Student: The target is an outer membrane beta-barrel protein from an unclassified Pseudoalteromonas: MINKLALLPLLLISSLSLAQEPTPQWYTGITAGLNHTDSDTLGDPNTKYGIKGGYILNHWLAVESEFILHNNESNRFCDSAEFSNECVTLKQEYYYGFIGLRATKPVGNVFAFTARLGGALANYDSSLTGSESKFNVSGSLGMLWNIGQNSQLTLELQQVDYALANKAHENIISQNLSFTMKF

The starting design is a 70-residue minibinder: DDDDDDAIIAFLKINMYLLTKFYKKLIKKLKESGDDDPEIIKSIEEAHNKIMEILDKFLEEVIKKKEKKK

Backbone model:
């Protein structure tokens, strides 16, 4: 359970009630991604998914927050020689919360280049070694398509570092596809 | 702008490369684990081919646009 990480999105939502300006331009959406890593620790091939939300500050800049879960790895080790009905399960969870700035440069009327830079609080939970958390800088570059009046698709390449047990770390390059809606 | 078109071309090529790398690793992992049901492998291959076709079509359109300006 990640009750403390859930407070960060709520605090962002609460701060928005202080804006008495014209109706703010918000967006929310979902993300799915393919992870590229050379390490066996995080598993390969690997996927991720999550939700995001943001607030558009002006025509080229937004504040964005994102919460991502990676696929869990669950390995069962059963001893068929002695304990055929006795198994040990290793479970690993990888997830992060992100907050940062997104810059967007339109290219014509349909799509734009986009970049994001911010911080990720990356978490690794293992049923055998416990939990590790680290703050990391994360960035992305990509393209955004306006597919409707308030609907966008975004394809990005993102870099995230995970801190693992014993001061090890894993640098992941992800291909992310997001669908967002403004309101 | 020609610089924007070059950036789009590079970005699409990088994504196609990474997607192919991911696809190859997925197939390899399925074969090594014995989870290589032919129907599953065929479905994954068809999905990969379709996505690559879409990206290649978009790449061709951007290249064609760039060449018309020159």
């Amino acid at each position: 359970m990640i009750n403390k990480l859930a407070l960060l999105p709520l605090l962002l939502i609460s701060s928005l009630s202080l804006a008495q300006e014209p109706t703010p331009q918000w967006y929310t959406g979902i993300t799915a991604g393919l992870n590229h890593t050379d390490s066996d620790t995080l598993g390969d091939p690997n996927t991720k998914y999550g939700i995001k939300g943001g607030y558009i500050l002006n025509h080229w800049l937004a504040v964005e927050s994102e919460f991502i879960l990676h696929n869990n790895e669950s390995n069962r080790f059963c001893d068929s020689a002695e304990f055929s009905n006795e198994c040990v399960t290793l479970k690993q969870e990888y997830y992060y919360g992100f907050i940062g700035l997104r810059a967007t440069k339109p290219v014509g009327n349909v799509f734009a280049f986009t970049a994001r830079l911010g911080g990720a609080l990356a978490n690794y939970d293992s049923s055998l070694t416990g939990s590790e958390s680290k703050f990391n800088v994360s960035g992305s570059l990509g393209m955004l398509w306006n597919i409707g009046q308030n609907s966008q698709l975004t394809l990005e390449l993102q870099q995230v570092d995970y801190a693992l047990a014993n001061k090890a770390h894993e640098n992941i390059i992800s291909q992310n596809l997001s669908f967002t809606m403004k309101f | 702008d020609d610089d924007d078109d070059d950036a789009i071309i590079a970005f699409l090529k990088i994504n196609m490369y990474l997607l192919t790398k991911f696809y190859k690793k997925l197939i390899k992992k399925l074969k090594e684990s014995g989870d290589d049901d032919p129907e599953i492998i065929k479905s994954i291959e068809e999905a990969h081919n379709k996505i690559m076709e879409i990206l290649d079509k978009f790449l061709e359109e951007v290249i064609k646009k760039k060449e018309k300006k020159k």

How does it sit?

Tutor: Every structure and binding change here is a computed prediction, not an observation. The binder's first helix lies across the barrel's strands, from D4 beside target K105 to K25, L26 and K29 at the target loop carrying D44 and P45. From the second helix, F58 meets target F111, M143 and W145.

Student: Binder F11 rests on target G142, M143, L155 and L157. What does F11E do?

Tutor: Predicted affinity falls, and the mutant has no reliable placement. A charged carboxylate probably suits this largely nonpolar patch poorly.

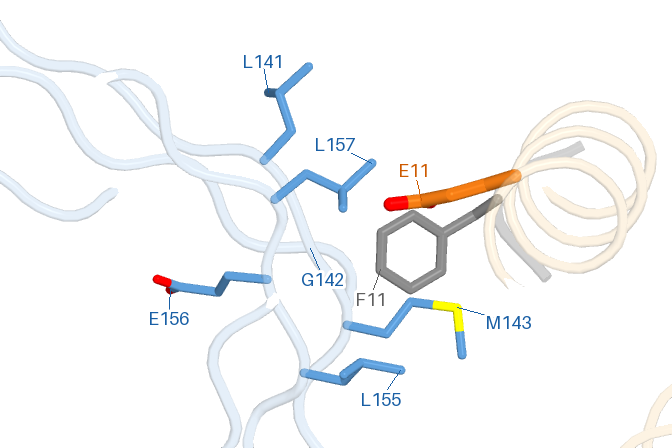
F11E overlaid on the earlier pose near target G142, M143, L155 and L157, with the old side chain gray, the new one orange and target residues blue. These views use one predicted model apiece and draw its polar contacts as dashes; the text counts only contacts that most of the models share.

Student: Binder K25 forms a salt bridge with target D44. What about K25Y?

Tutor: The swap is disfavored by the calculation, which settles on no clear pose. Tyrosine lacks the positive charge, so losing the pairing with D44 is the likely cost.

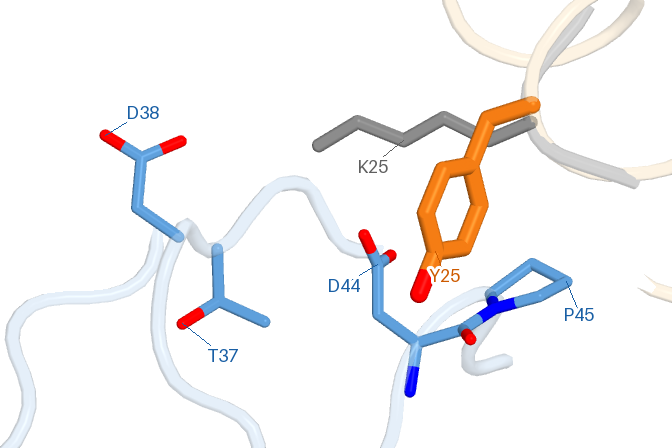
K25Y overlaid on the earlier pose, beside target D44 and P45.

Student: Binder N15 touches target L155 and hydrogen-bonds to Q175, including through backbone. How does N15E fare?

Tutor: It is predicted to weaken binding, and its position is uncertain. Glutamate is longer and charged, and its side chain cannot donate a hydrogen bond, which may spoil the link to Q175.

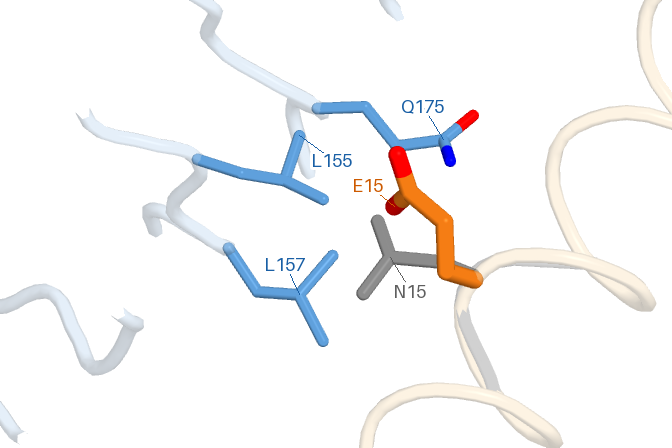
N15E overlaid on the earlier pose, beside target L155, L157 and Q175.

Student: Back at binder F11, on the patch around target M143 and L155, what about F11N?

Tutor: The modelled interface deteriorates, leaving no dependable pose. Asparagine is neutral, so charge alone seems not to be the issue here. A small polar group probably cannot replace the ring's packing.

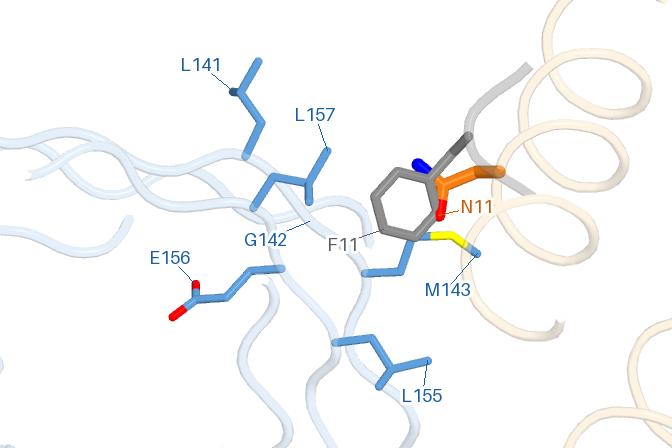
F11N with target G142, M143, L155 and L157.

Student: And F11L, against those same residues?

Tutor: That is computed to be unfavorable too, again without a trustworthy placement. Leucine is hydrophobic, so the three swaps together suggest that the patch prefers phenylalanine's size or flat aromatic face.

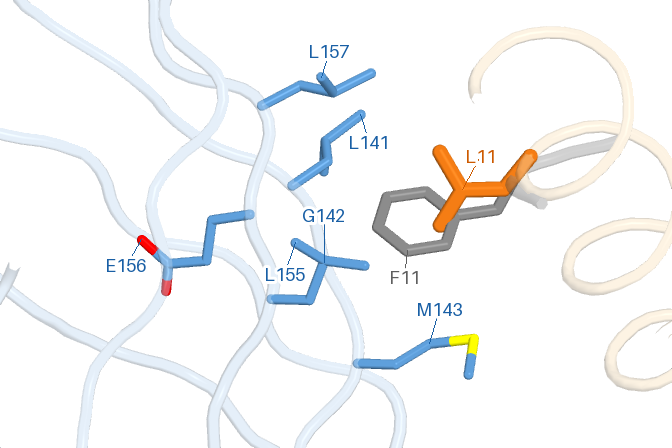
F11L overlaid on the earlier pose, near target G142, M143, L155 and L157.

Student: Binder I8 sits against target F111, F113 and M143. What happens with I8M?

Tutor: Predicted affinity rises, and this mutant becomes the incumbent, the design to beat. M8 touches the same three residues, so its partners do not explain the gain. Perhaps a flexible, unbranched chain fits among them more comfortably.

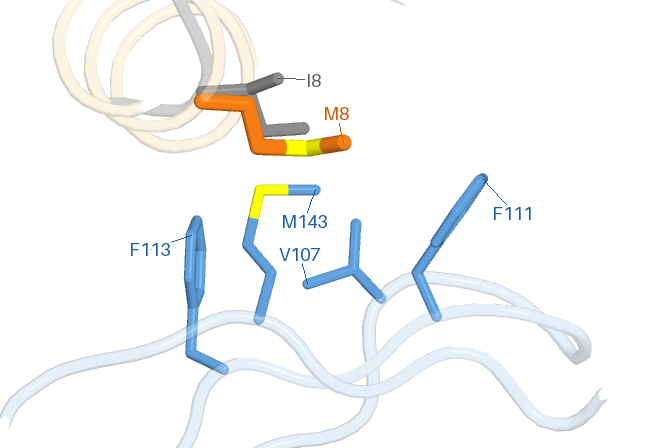
I8M among target V107, F111, F113 and M143.

Student: With M8 in place, binder L18 contacts target H36 and Q175. What does L18V do?

Tutor: Predicted affinity falls sharply, and no convincing arrangement emerges. Valine may be too short to reach those partners, and its branching next to the backbone is less suited to a helix.

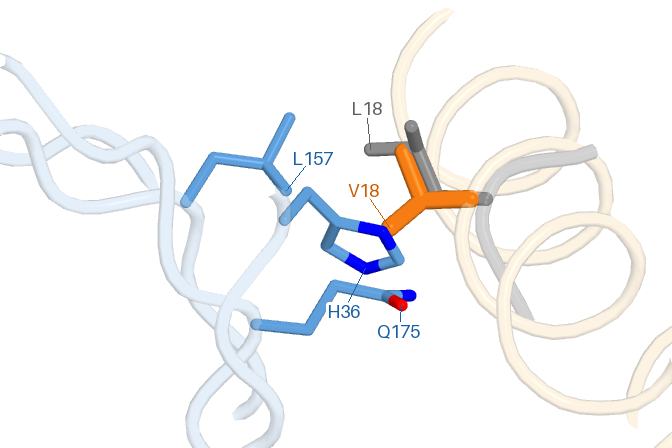
L18V overlaid on the earlier pose, near target H36, L157 and Q175.

Student: Binder F11 now touches target E156 as well as its earlier partners, and binder L19 makes a backbone hydrogen bond to target Q175. What about F11L and L19V together?

Tutor: The pair is strongly disfavored by the calculation, with no reliable contacts to inspect. F11L alone is unfavorable in the starting design and probably contributes, but neither swap is isolated in this incumbent, so the blame cannot be divided.

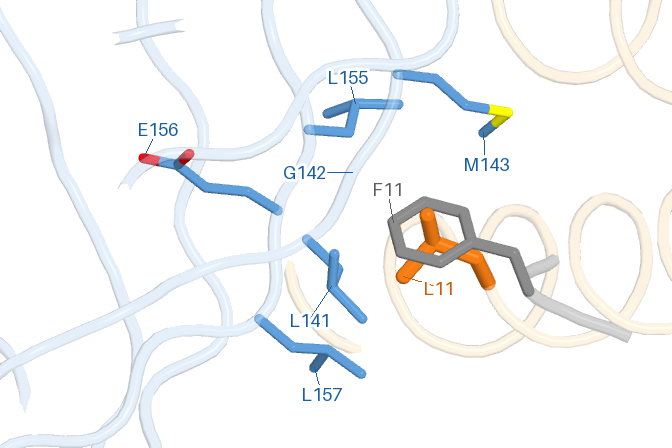
F11L with target G142, M143, L155, E156 and L157.

Student: Binder D4 has a salt bridge to target K105 and leans on F113. How does D4Y do?

Tutor: The modelled interface deteriorates, and the mutant cannot be placed with confidence. Whatever a ring might offer F113 apparently fails to repay the lost charge pairing.

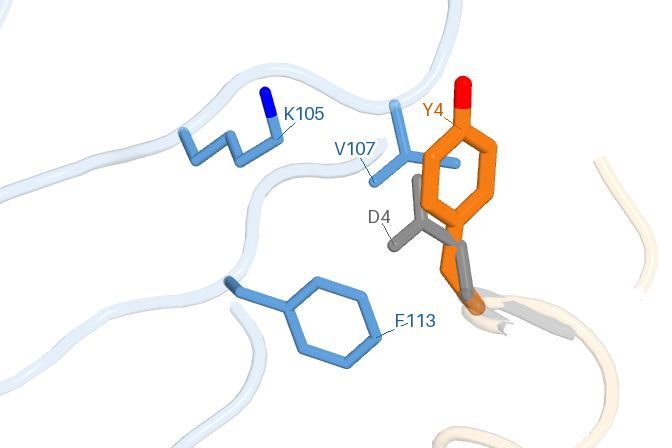
D4Y beside target K105, V107 and F113.

Student: Binder F22 nestles against target L34, H36, P45 and N46, where strand meets loop. What about F22M?

Tutor: It is predicted to weaken binding greatly, and the pose is unresolved. A broad, rigid ring plausibly spans these residues in a way that slender methionine cannot.

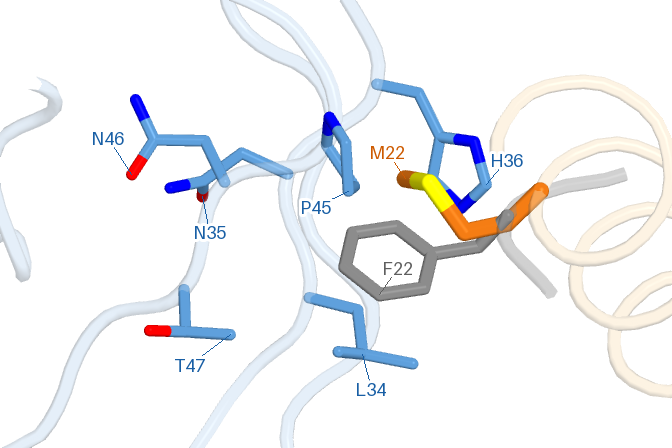
F22M among target L34, H36, P45 and N46.

Student: Returning to binder L18, next to target H36 and Q175, what does L18E give?

Tutor: A large fall in predicted affinity, with no well-defined pose. Although both neighbors are polar, this result and L18V suggest that the site prefers nonpolar packing with leucine's reach.

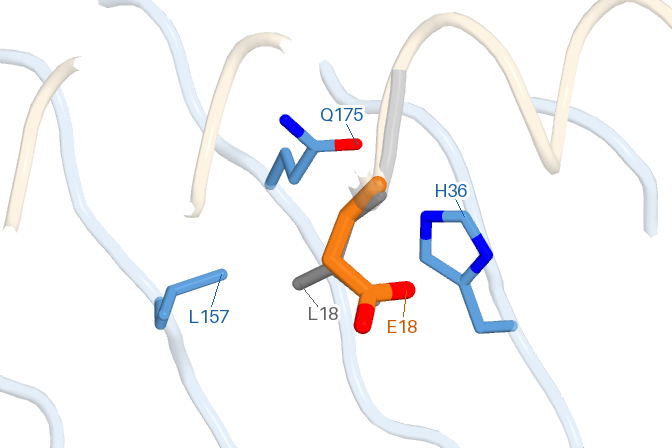
L18E near target H36, L157 and Q175.

Student: Binder D5 has no consistent contact with the target. What happens with D5Y?

Tutor: The modelled interface improves greatly, so the incumbent now carries Y5 and M8. The tyrosine lies against target V107 and F111. Binder M8 adds contacts with target V107 and A112, and binder N15 now packs against target Q175, while binder L18 and L19 lose their links to Q175. The ring probably extends the hydrophobic cluster around M8, though the other shifts may also matter.

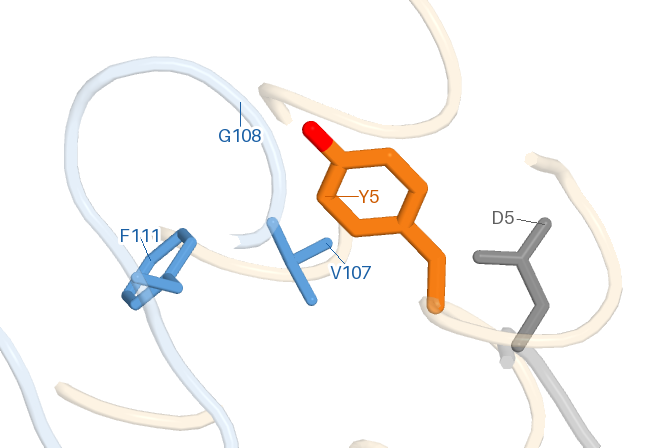
D5Y beside target V107, G108 and F111.

Student: Binder M8 now reaches target V107, F111, A112, F113 and M143. What about M8V?

Tutor: That is computed to be very unfavorable. V8 keeps V107, F113 and M143 but loses F111 and A112, while binder F11 picks up target L141. Since methionine also outranks isoleucine, a long, unbranched chain seems to fill this space better.

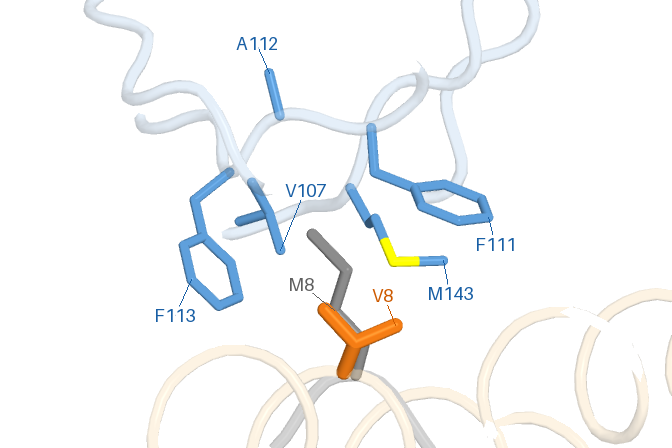
M8V among target V107, F111, A112, F113 and M143.

Student: Binder D3 makes no lasting contact with the target. What does D3E do?

Tutor: Predicted affinity is essentially unchanged, and the incumbent keeps D3. E3 finds no steady partner either, so a slightly longer acid presumably matters little here.

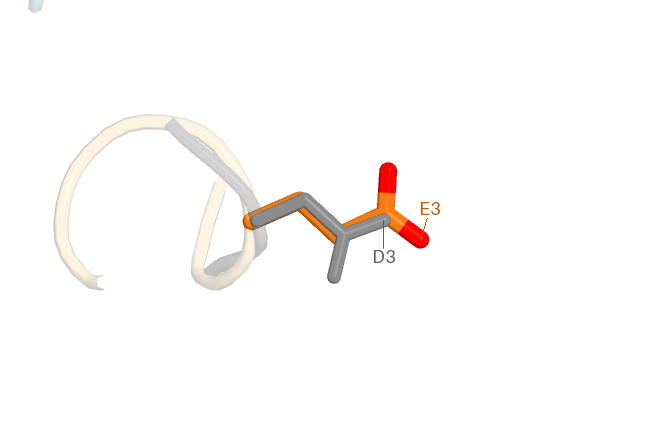
D3E, with no target residue close enough to be drawn.

Student: On the second helix, binder F58 touches target F111, M143 and W145, and binder K65 touches target V110 and F111. How do F58M and K65Q fare together?

Tutor: They are predicted to strengthen binding, and both join the incumbent. M58 keeps M143 and W145 and trades F111 for target L155, while Q65 retains both of lysine's partners. Methionine may fit the strands better, or removing a charge beside nonpolar residues may help, but neither swap can be credited alone.

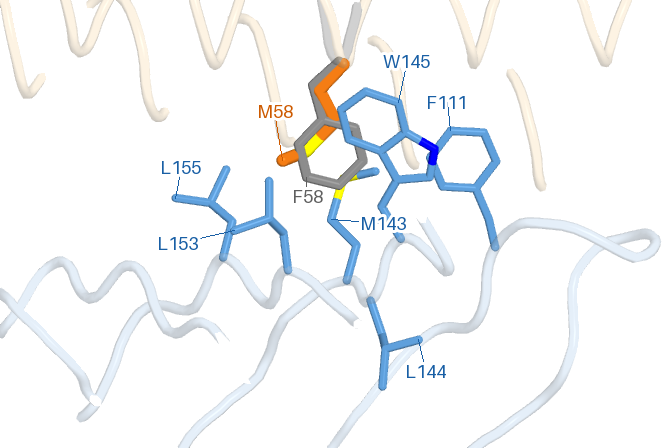
F58M near target F111, M143, W145 and L155.

Student: Which design comes out best overall?

Tutor: The one carrying D5Y, I8M, F58M and K65Q. Its interface is confidently modelled, and its predicted affinity is far above that of the start.

Its sequence is: DDDDYDAMIAFLKINMYLLTKFYKKLIKKLKESGDDDPEIIKSIEEAHNKIMEILDKMLEEVIKQKEKKK

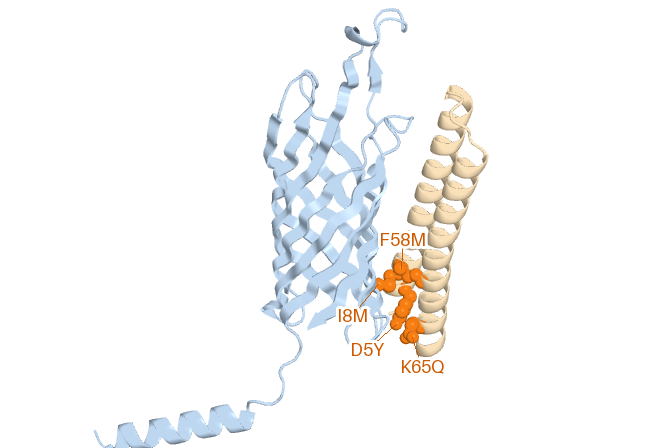
The final complex, with the target pale blue, the binder pale orange and side chains that differ from the start as orange spheres.

Student: So what does this target want from a binder?

Tutor: The predictions favor broad hydrophobic coverage of the strands, with shape mattering at each site. On the binder's first helix, that means tyrosine at 5 by target V107, long and flexible methionine at 8 among target F111, F113 and M143, and phenylalanine at 11 over target G142, L155 and L157. Farther along, they prefer leucine at 18 and phenylalanine at 22, both against target H36. On the second helix, M58 and Q65 are favored as a pair.

They also favor keeping the binder's polar residues D4 for target K105, N15 for target Q175, and K25, although its salt bridge to target D44 is absent from the final model. They disfavor tyrosine at 4 or 25, glutamate at 11, 15 or 18, valine at 8 or 18, and giving up the rings at 11 and 22.